Mutations in a minibinder against a MaoC/PaaZ C-terminal domain-containing protein

The surface covered by the binder lay on a MaoC/PaaZ C-terminal domain-containing protein from Actinomycetes. It comprised a short, charged helical segment, the loop that follows it, and a second loop bearing two arginines. The binder was a helical protein of 81 residues. All structures and binding effects described here were computed, and none was measured.

Target sequence: MTTAGTGPFPLHFEDLATGLELVSGARTVTETDLVQFAMLSGDWNPIHVDEEFARDSVFGRRVVHGVCGLAIMGGLIFSAGWFSTTVEALLGFDEMRFRTPLFVGDTVRCRFTVAELRITSTGRGLVTRRLELVNQRGDVVLETLSPILIARASERADGKADDAL

Starting binder sequence: DEIEFEPNMSDEQKEQYIELVKFMKEKMAEFREKFKNVDPDNPEEYRKYKEAYRKLMKEFRERIDKLGLWYPIIRQFGLAV

Structure prediction before any mutation:
Amino acid sequence: MTTAGTGPFPLHFEDLATGLELVSGARTVTETDLVQFAMLSGDWNPIHVDEEFARDSVFGRRVVHGVCGLAIMGGLIFSAGWFSTTVEALLGFDEMRFRTPLFVGDTVRCRFTVAELRITSTGRGLVTRRLELVNQRGDVVLETLSPILIARASERADGKADDAL
Amino acid sequence: DEIEFEPNMSDEQKEQYIELVKFMKEKMAEFREKFKNVDPDNPEEYRKYKEAYRKLMKEFRERIDKLGLWYPIIRQFGLAV
């Protein structure tokens, strides 16, 4: 297994370059995921939970909530370990689209591309991510731009703070 | 009959999308006419209506899937969540 052109993890802001692509491990969406998300969210729309209703729809079966896919993608990013101790803040999601229906039994991965890097006016490392949740057929299930703050590498003034924890 | 295109659709993709939307509208109109007098309290008539509807939805689904046009079709027709 090679790293996605960088390493070791976790990555600091300075380890990133525009166009860098990172790909997570895979995860299969389960019946439990769908039901638990319906319970958590309170979204019992029949398209998600009523198989007879969904069979009559153009989808032909129950569709997993779009935002459940977003939550699963967040977990895939975390499990990949790219920013395990360096993420400082998730700032939002821009231009989010649910492009392809997500179904129980689909296997998904996150594809992360660095779209933009800049230093904020307060000196923080802003990374704009292009995030795509991709299924086993290569279809984009959802896509978004997502700014996060990632810790900058720093030179220790005396070298002692890191030793203390 | 406003058709909304996605940014960055090629002319070919736009034409495929227009044809798909037209096909779906025409087939729904034909379906509604064919089954306009269905008695919902007649189990056999209702079952045939339902079977035909599912078959039509399957054809739509297959065409949408083949062309990769789920998002614009969902947006165009206001399909659920």

In the starting model, binder helix 2 lay against target E52, R55 and D56 and the adjoining S57, V58 and F59. Binder helix 3 met target V58 and F59 as well as the loop from R97 to P101. In each round, a script mutated the best design so far, termed the incumbent, and the variant was compared with it. Mutated positions always belong to the binder.

Round 1. R54Y/W70V was applied to the starting design. In helix 2, R54 had formed salt bridges with target E52 and D56 and rested against R55, despite their like charge. In helix 3, W70 had packed on target V58, F59, T100 and P101. The variant underperformed in silico by a wide margin, and the starting design remained the incumbent. No reliable complex was predicted. Tyrosine lacks the charge of arginine and valine the breadth of tryptophan, so either loss could have been responsible.

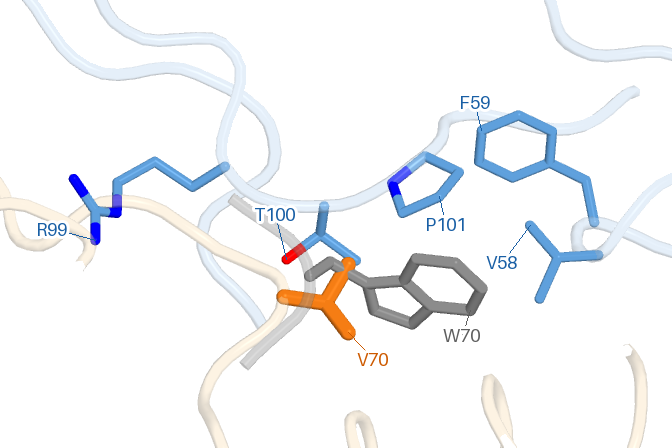
W70V, with the variant laid onto the earlier design's pose, near target V58, F59, T100 and P101; in the close-ups, the old side chain is gray, the new one orange and target residues blue. Here and below, any dashes link polar atoms that lie close in one sampled model; the description keeps to bonds found in a majority of the models.

Round 2. M57V/W70V combined the same helix 3 mutation with replacement of M57, which had lain against target S57 and V58. This was a much poorer predicted binder and was discarded. Again the binder could not be placed with confidence. Suspicion fell on the shared W70V, although a short, β-branched valine at position 57 might also have weakened the packing.

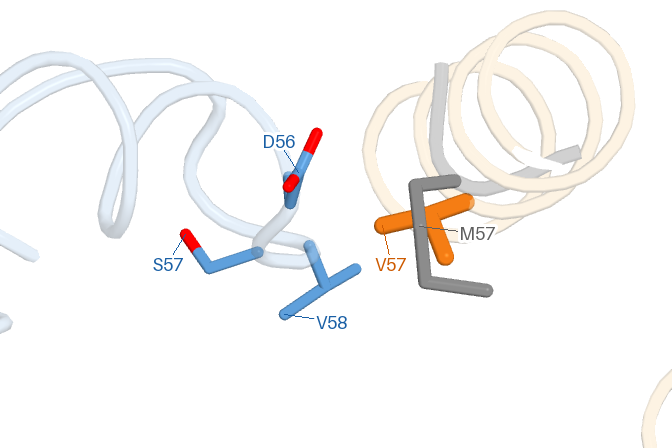
M57V, with the variant laid onto the earlier design's pose, beside target D56, S57 and V58.

Round 3. R61A/A80G shortened two side chains. R61, in helix 2, had hydrogen-bonded to the backbone of target V58 and packed on V58 and F59, while A80, in the C-terminal tail, had only grazed target I47 and F59. The pair underperformed the incumbent in silico. A61 retained only the packing on V58, G80 brushed F59, and binder L79 gained contact with V58. Losing the arginine's hydrogen bond and its cover over F59 was a plausible cause, but a more flexible tail could have contributed.

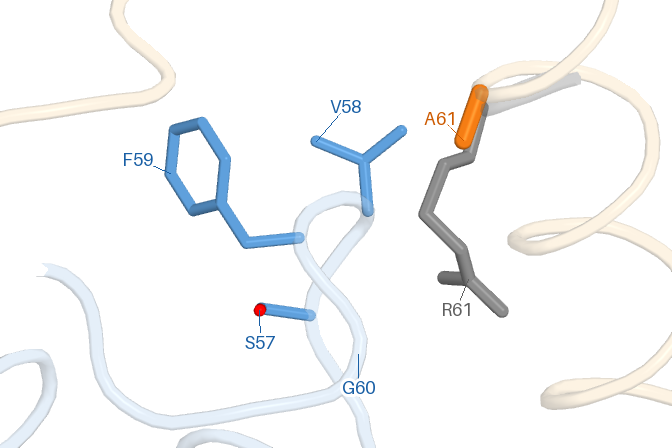
R61A and the target loop from S57 to G60.

Round 4. M57Q alone replaced the methionine that had packed on target S57 and V58. The result was a poorer predicted binder, and methionine was retained. Q57 kept both contacts and added a hydrogen bond to the V58 backbone, while binder Y53 came to rest on target D56. The new bond may not have repaid the cost of removing water from an amide next to a nonpolar side chain.

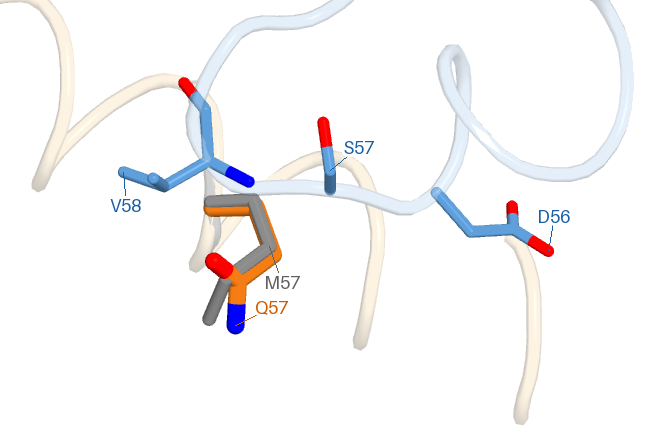
M57Q next to target D56, S57 and V58.

Round 5. E6Y/R61L altered a glutamate in the N-terminal loop that had formed a salt bridge with target R99, together with the arginine that had bonded to the target V58 backbone and packed on V58 and F59. In silico, the variant greatly underperformed the incumbent. It yielded no dependable binding pose. Neither new side chain could reproduce its predecessor's polar interaction, but the two effects could not be separated.

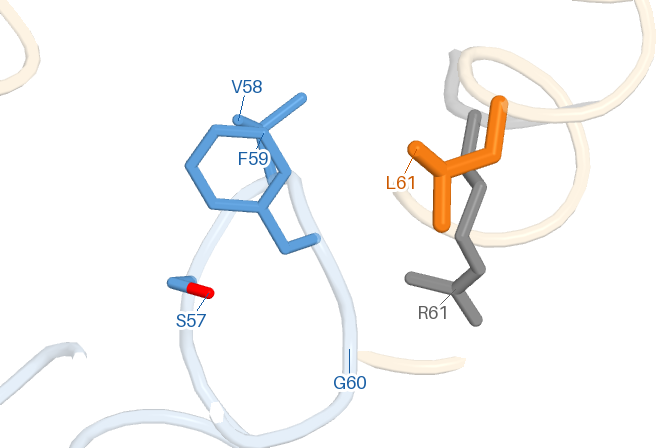
R61L shown with target S57, V58, F59 and G60.

Round 6. M57P/P72K introduced a proline into helix 2 and removed one from helix 3. M57 had touched target S57 and V58, whereas P72 had made no steady target contact. A far poorer predicted binder resulted, and neither mutation was kept. The arrangement of the complex became uncertain. Proline lacks the backbone hydrogen needed within a helix and may have distorted helix 2, although P72 might also have had a structural role.

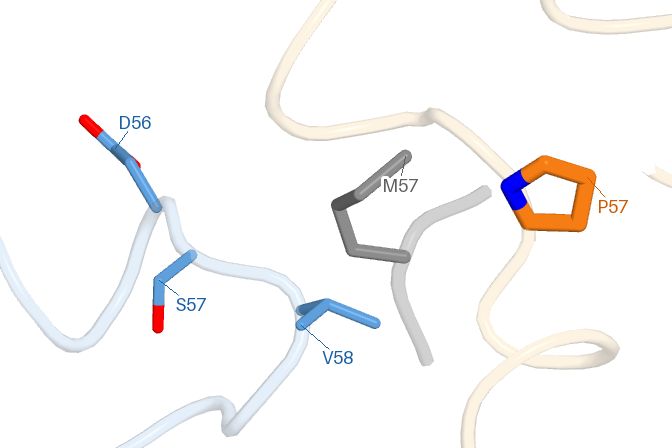
M57P alongside target D56, S57 and V58.

Round 7. R61M/Y71E changed the arginine that had engaged target V58 and F59, along with a tyrosine in helix 3. Y71 had packed on target R97 and R99, hydrogen-bonded to R97, and made a backbone-to-backbone hydrogen bond with R99. The combination underperformed severely in silico. No trustworthy pose emerged, so it was unknown whether the glutamate could reach the arginines. The simultaneous loss of a hydrogen-bond donor at one loop and an aromatic ring at the other may have been too much to absorb.

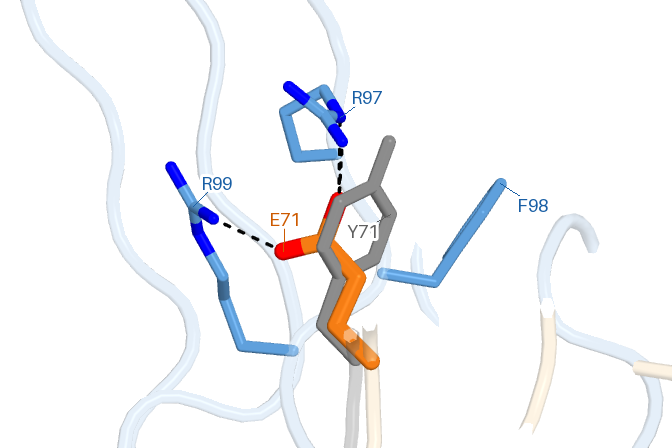
Y71E with target R97, F98 and R99.

Round 8. D65N/Y71M neutralized a helix 2 aspartate that had sat near the like-charged target D139, and replaced the tyrosine lying on target R97 and R99. Relative to the incumbent, this was a poorer predicted binder. N65 made no steady contact. M71 packed on target R97, F98 and R99 but showed neither of the tyrosine's hydrogen bonds. Any relief of charge repulsion was apparently outweighed, perhaps by the changes at position 71.

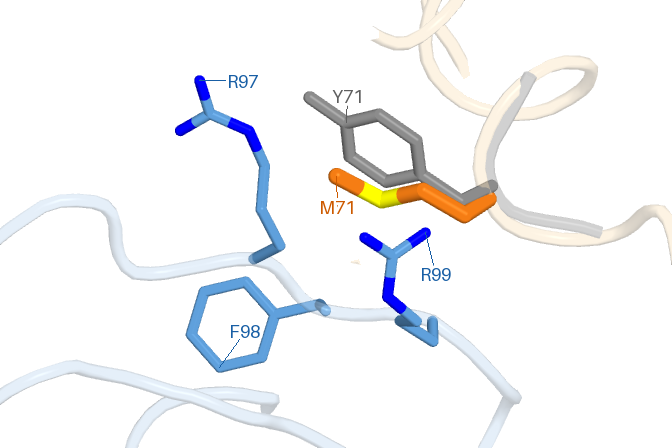
Y71M beside the target segment from R97 to R99.

Round 9. W70V was tested by itself, removing the indole that had spanned target V58, F59, T100 and P101. It underperformed in silico by a large margin. As in rounds 1 and 2, no convincing complex was obtained, probably because valine was too small to bridge the two target loops. This mutation sufficed to account for those earlier outcomes, leaving the individual effects of R54Y and M57V unknown.

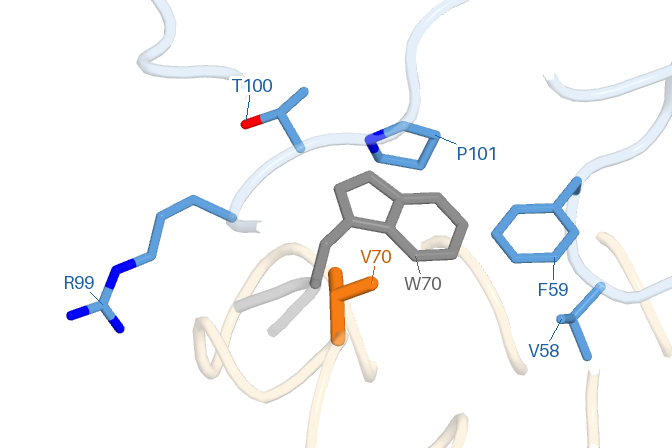
W70V with target V58, F59, R99, T100 and P101.

Round 10. K50R/Y71M exchanged the helix 2 lysine that had formed a salt bridge with target D56, and again replaced the tyrosine at target R97 and R99. The variant was a poorer predicted binder, so the starting design stayed in place. Although the positive charge was conserved, the pose was unreliable. Y71M had allowed a defined complex in round 8, which hinted that the bulkier arginine fitted less well, but K50R was not isolated.

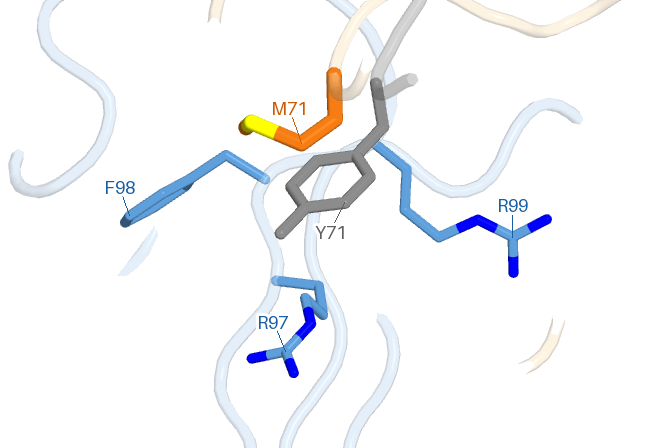
Y71M near target R97, F98 and R99.

Round 11. R54L/Y71F removed the arginine paired with target E52 and D56 and the tyrosine hydroxyl near target R97. Together, the mutations underperformed in silico. L54 merely packed on D56, and F71 packed on R97, F98 and R99 without the earlier hydrogen bonds. Binder Y53 gained packing and a backbone hydrogen bond at target D56, while binder K50 approached the like-charged target R55. The added contacts seemingly did not compensate for the lost polar interactions.

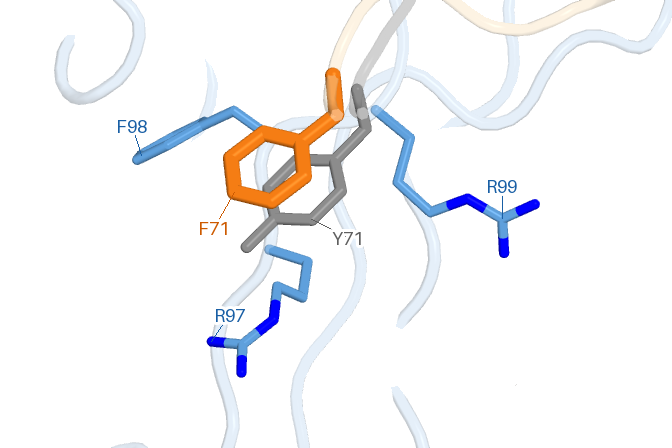
Y71F against target R97, F98 and R99.

Round 12. Y17L changed a helix 1 residue that had made no steady contact with the target. The variant outperformed the starting design in silico and became the incumbent. L17 did not engage the target either, but binder Y53 now packed on target D56 and binder L79 on target F59. The effect was presumably indirect, perhaps through altered packing among the binder's helices; the contacts did not establish a mechanism.

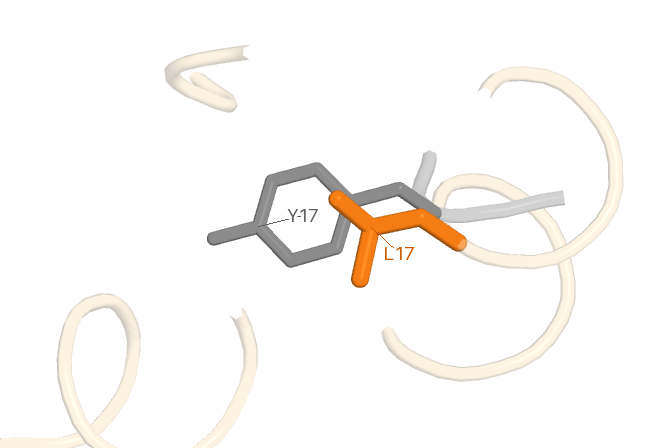
Y17L, with no target residue close enough to be drawn.

Round 13. F60I/Y71E was made on the Y17L design. Binder F60, in helix 2, had only skimmed target V58, and Y71 had lain across target R97 and R99. This was a poorer predicted binder, and both mutations were dropped. I60 packed on V58, and E71 formed salt bridges with both arginines while keeping its packing and the backbone bond to R99. Binder R75 now sat near the like-charged target R97, and binder V81 replaced L79 on target F59. Exposed salt bridges may have been worth less than a ring lying on the arginines, although F60I could also have disturbed the binder's core.

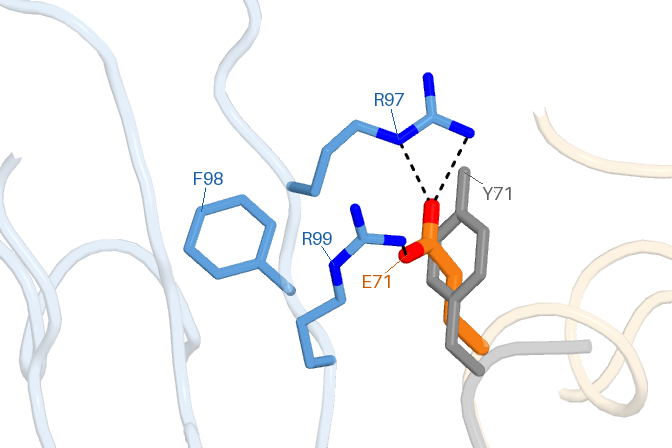
Y71E next to target R97, F98 and R99.

Round 14. K34R substituted a helix 1 lysine that had lacked any lasting target contact. The variant was about as good a predicted binder as the incumbent and was not adopted. R34 likewise stayed clear of the target, consistent with a charge-preserving exchange away from the interface.

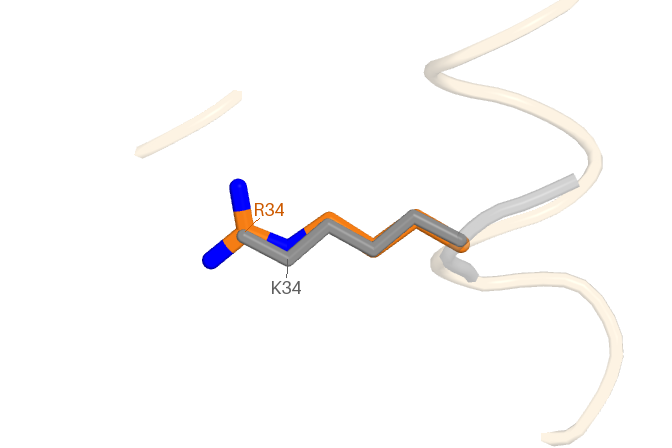
K34R, which has no target residue near enough to show.

Round 15. Y53L/A80V replaced the helix 2 tyrosine resting on target D56 and the tail alanine that had grazed target I47 and F59. The pair outperformed the incumbent in silico and was carried forward with Y17L. L53 preserved the contact with D56, V80 packed on I47, and binder V81 settled onto target F59 and F98, while binder I74 lost its packing on F59. Better seating of the tail on this nonpolar patch was a likely explanation, although neither mutation was tested alone.

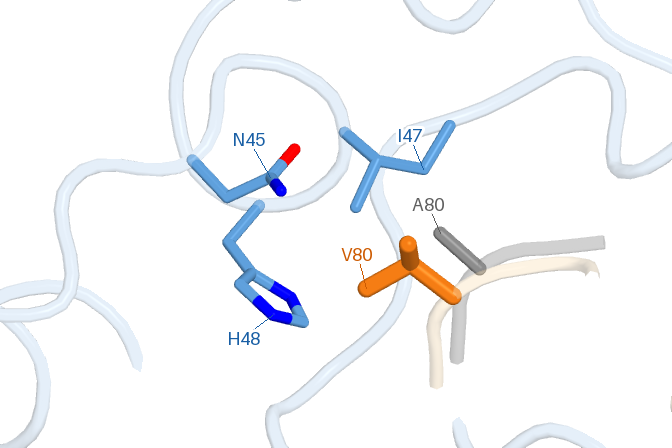
A80V with target N45, I47 and H48.

Round 16. E2P/I74M altered an N-terminal residue with no steady target contact and a helix 3 isoleucine that by then only brushed target F98. A better predicted binder resulted, and it became the incumbent. P2 remained away from the target, whereas M74 packed on target F59 and R99. The longer, unbranched methionine may have filled space between the two target loops, but a contribution from a stiffer N-terminus could not be excluded.

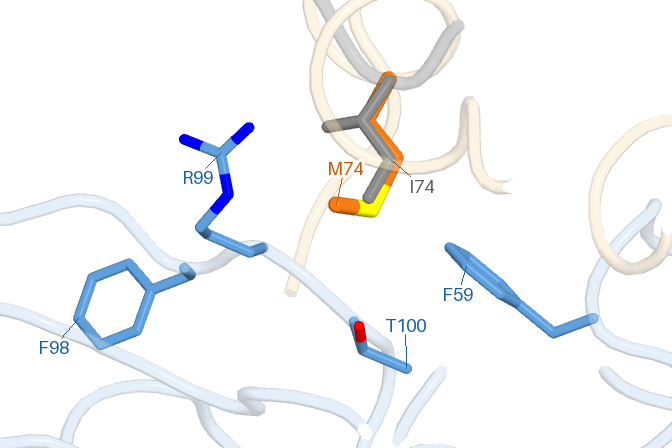
I74M among target F59, F98, R99 and T100.

Round 17. R54D/L79N reversed the charge that had paired with target E52 and D56 and made polar the tail leucine that had packed on target F59. The variant underperformed heavily in silico and was set aside. Its position on the target could not be predicted reliably. Aspartate would be expected to repel the two acidic residues and asparagine to cover a phenyl ring poorly, so both mutations may have contributed.

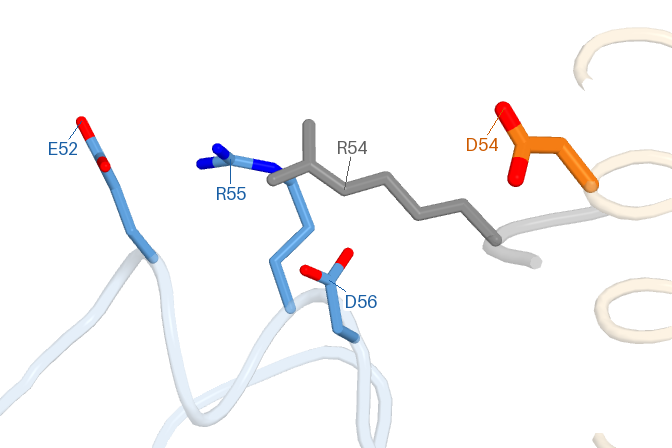
R54D beside target E52, R55 and D56.

Round 18. V81I enlarged the C-terminal residue, which had packed on target F59 and F98. The variant performed on a par with the incumbent in silico and was not retained. I81 kept both contacts and also reached target V63, while binder K50 lost its packing on target D56. The extra nonpolar surface appeared to bring no net advantage.

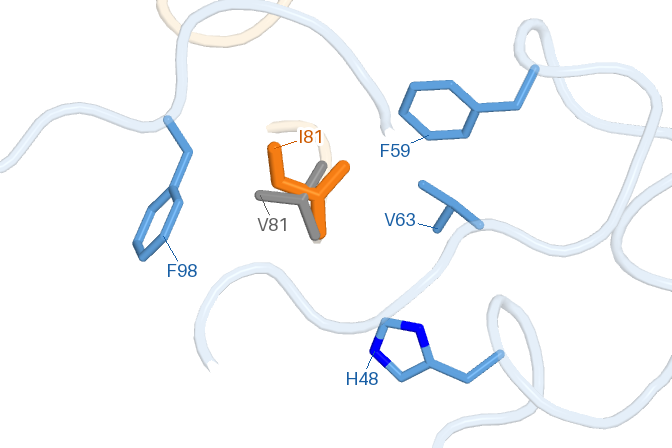
V81I with target H48, F59, V63 and F98.

The best design overall was that of round 16, carrying E2P/Y17L/Y53L/I74M/A80V. It was a far better predicted binder than the starting design, and its interface was modelled with confidence.

Final binder sequence: DPIEFEPNMSDEQKEQLIELVKFMKEKMAEFREKFKNVDPDNPEEYRKYKEALRKLMKEFRERIDKLGLWYPIMRQFGLVV

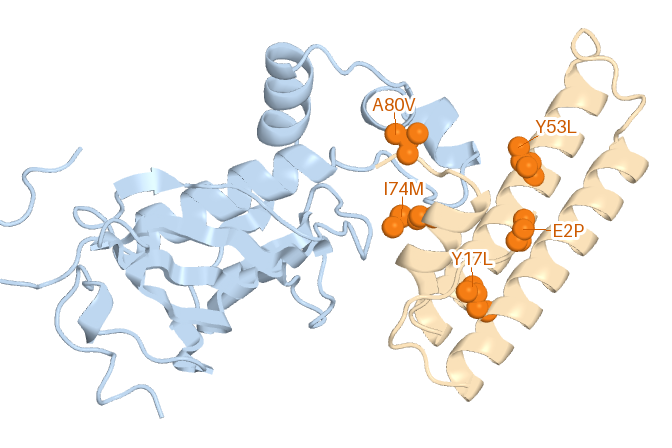
The whole final complex, with the target in pale blue, the binder in pale orange and the side chains that differ from the start as orange spheres.

For this target, the predictions favored broad nonpolar coverage of the surface around V58 and F59. The clearest requirement was a large side chain at binder position 70, where tryptophan bridged those residues to target T100 and P101. Beside target V58, methionine at binder position 57 was preferred to glutamine. The best design extended this coverage with binder M74 and L79 on target F59, binder V80 on target I47, and binder V81 on target F59 and F98. Away from the interface, leucine was favored over tyrosine at binder position 17.

Around this patch, the predictions favored keeping the original polar partners, although the evidence came from paired mutations. Binder K50 and R54 supplied positive charge to target D56, with R54 also reaching E52 and binder L53 packing on D56. Binder R61 hydrogen-bonded to the target V58 backbone, and binder E6 paired with target R99. Binder Y71 laid an aromatic ring on target R97 and R99, and no variant that replaced it was a better predicted binder.

The changes to avoid, according to the predictions, were shrinking binder W70 and, less certainly, putting proline within helix 2, acidic residues opposite target E52 and D56, or polar side chains where nonpolar ones covered target V58 and F59. An added hydrogen bond, salt bridge or packing contact did not by itself ensure better predicted binding.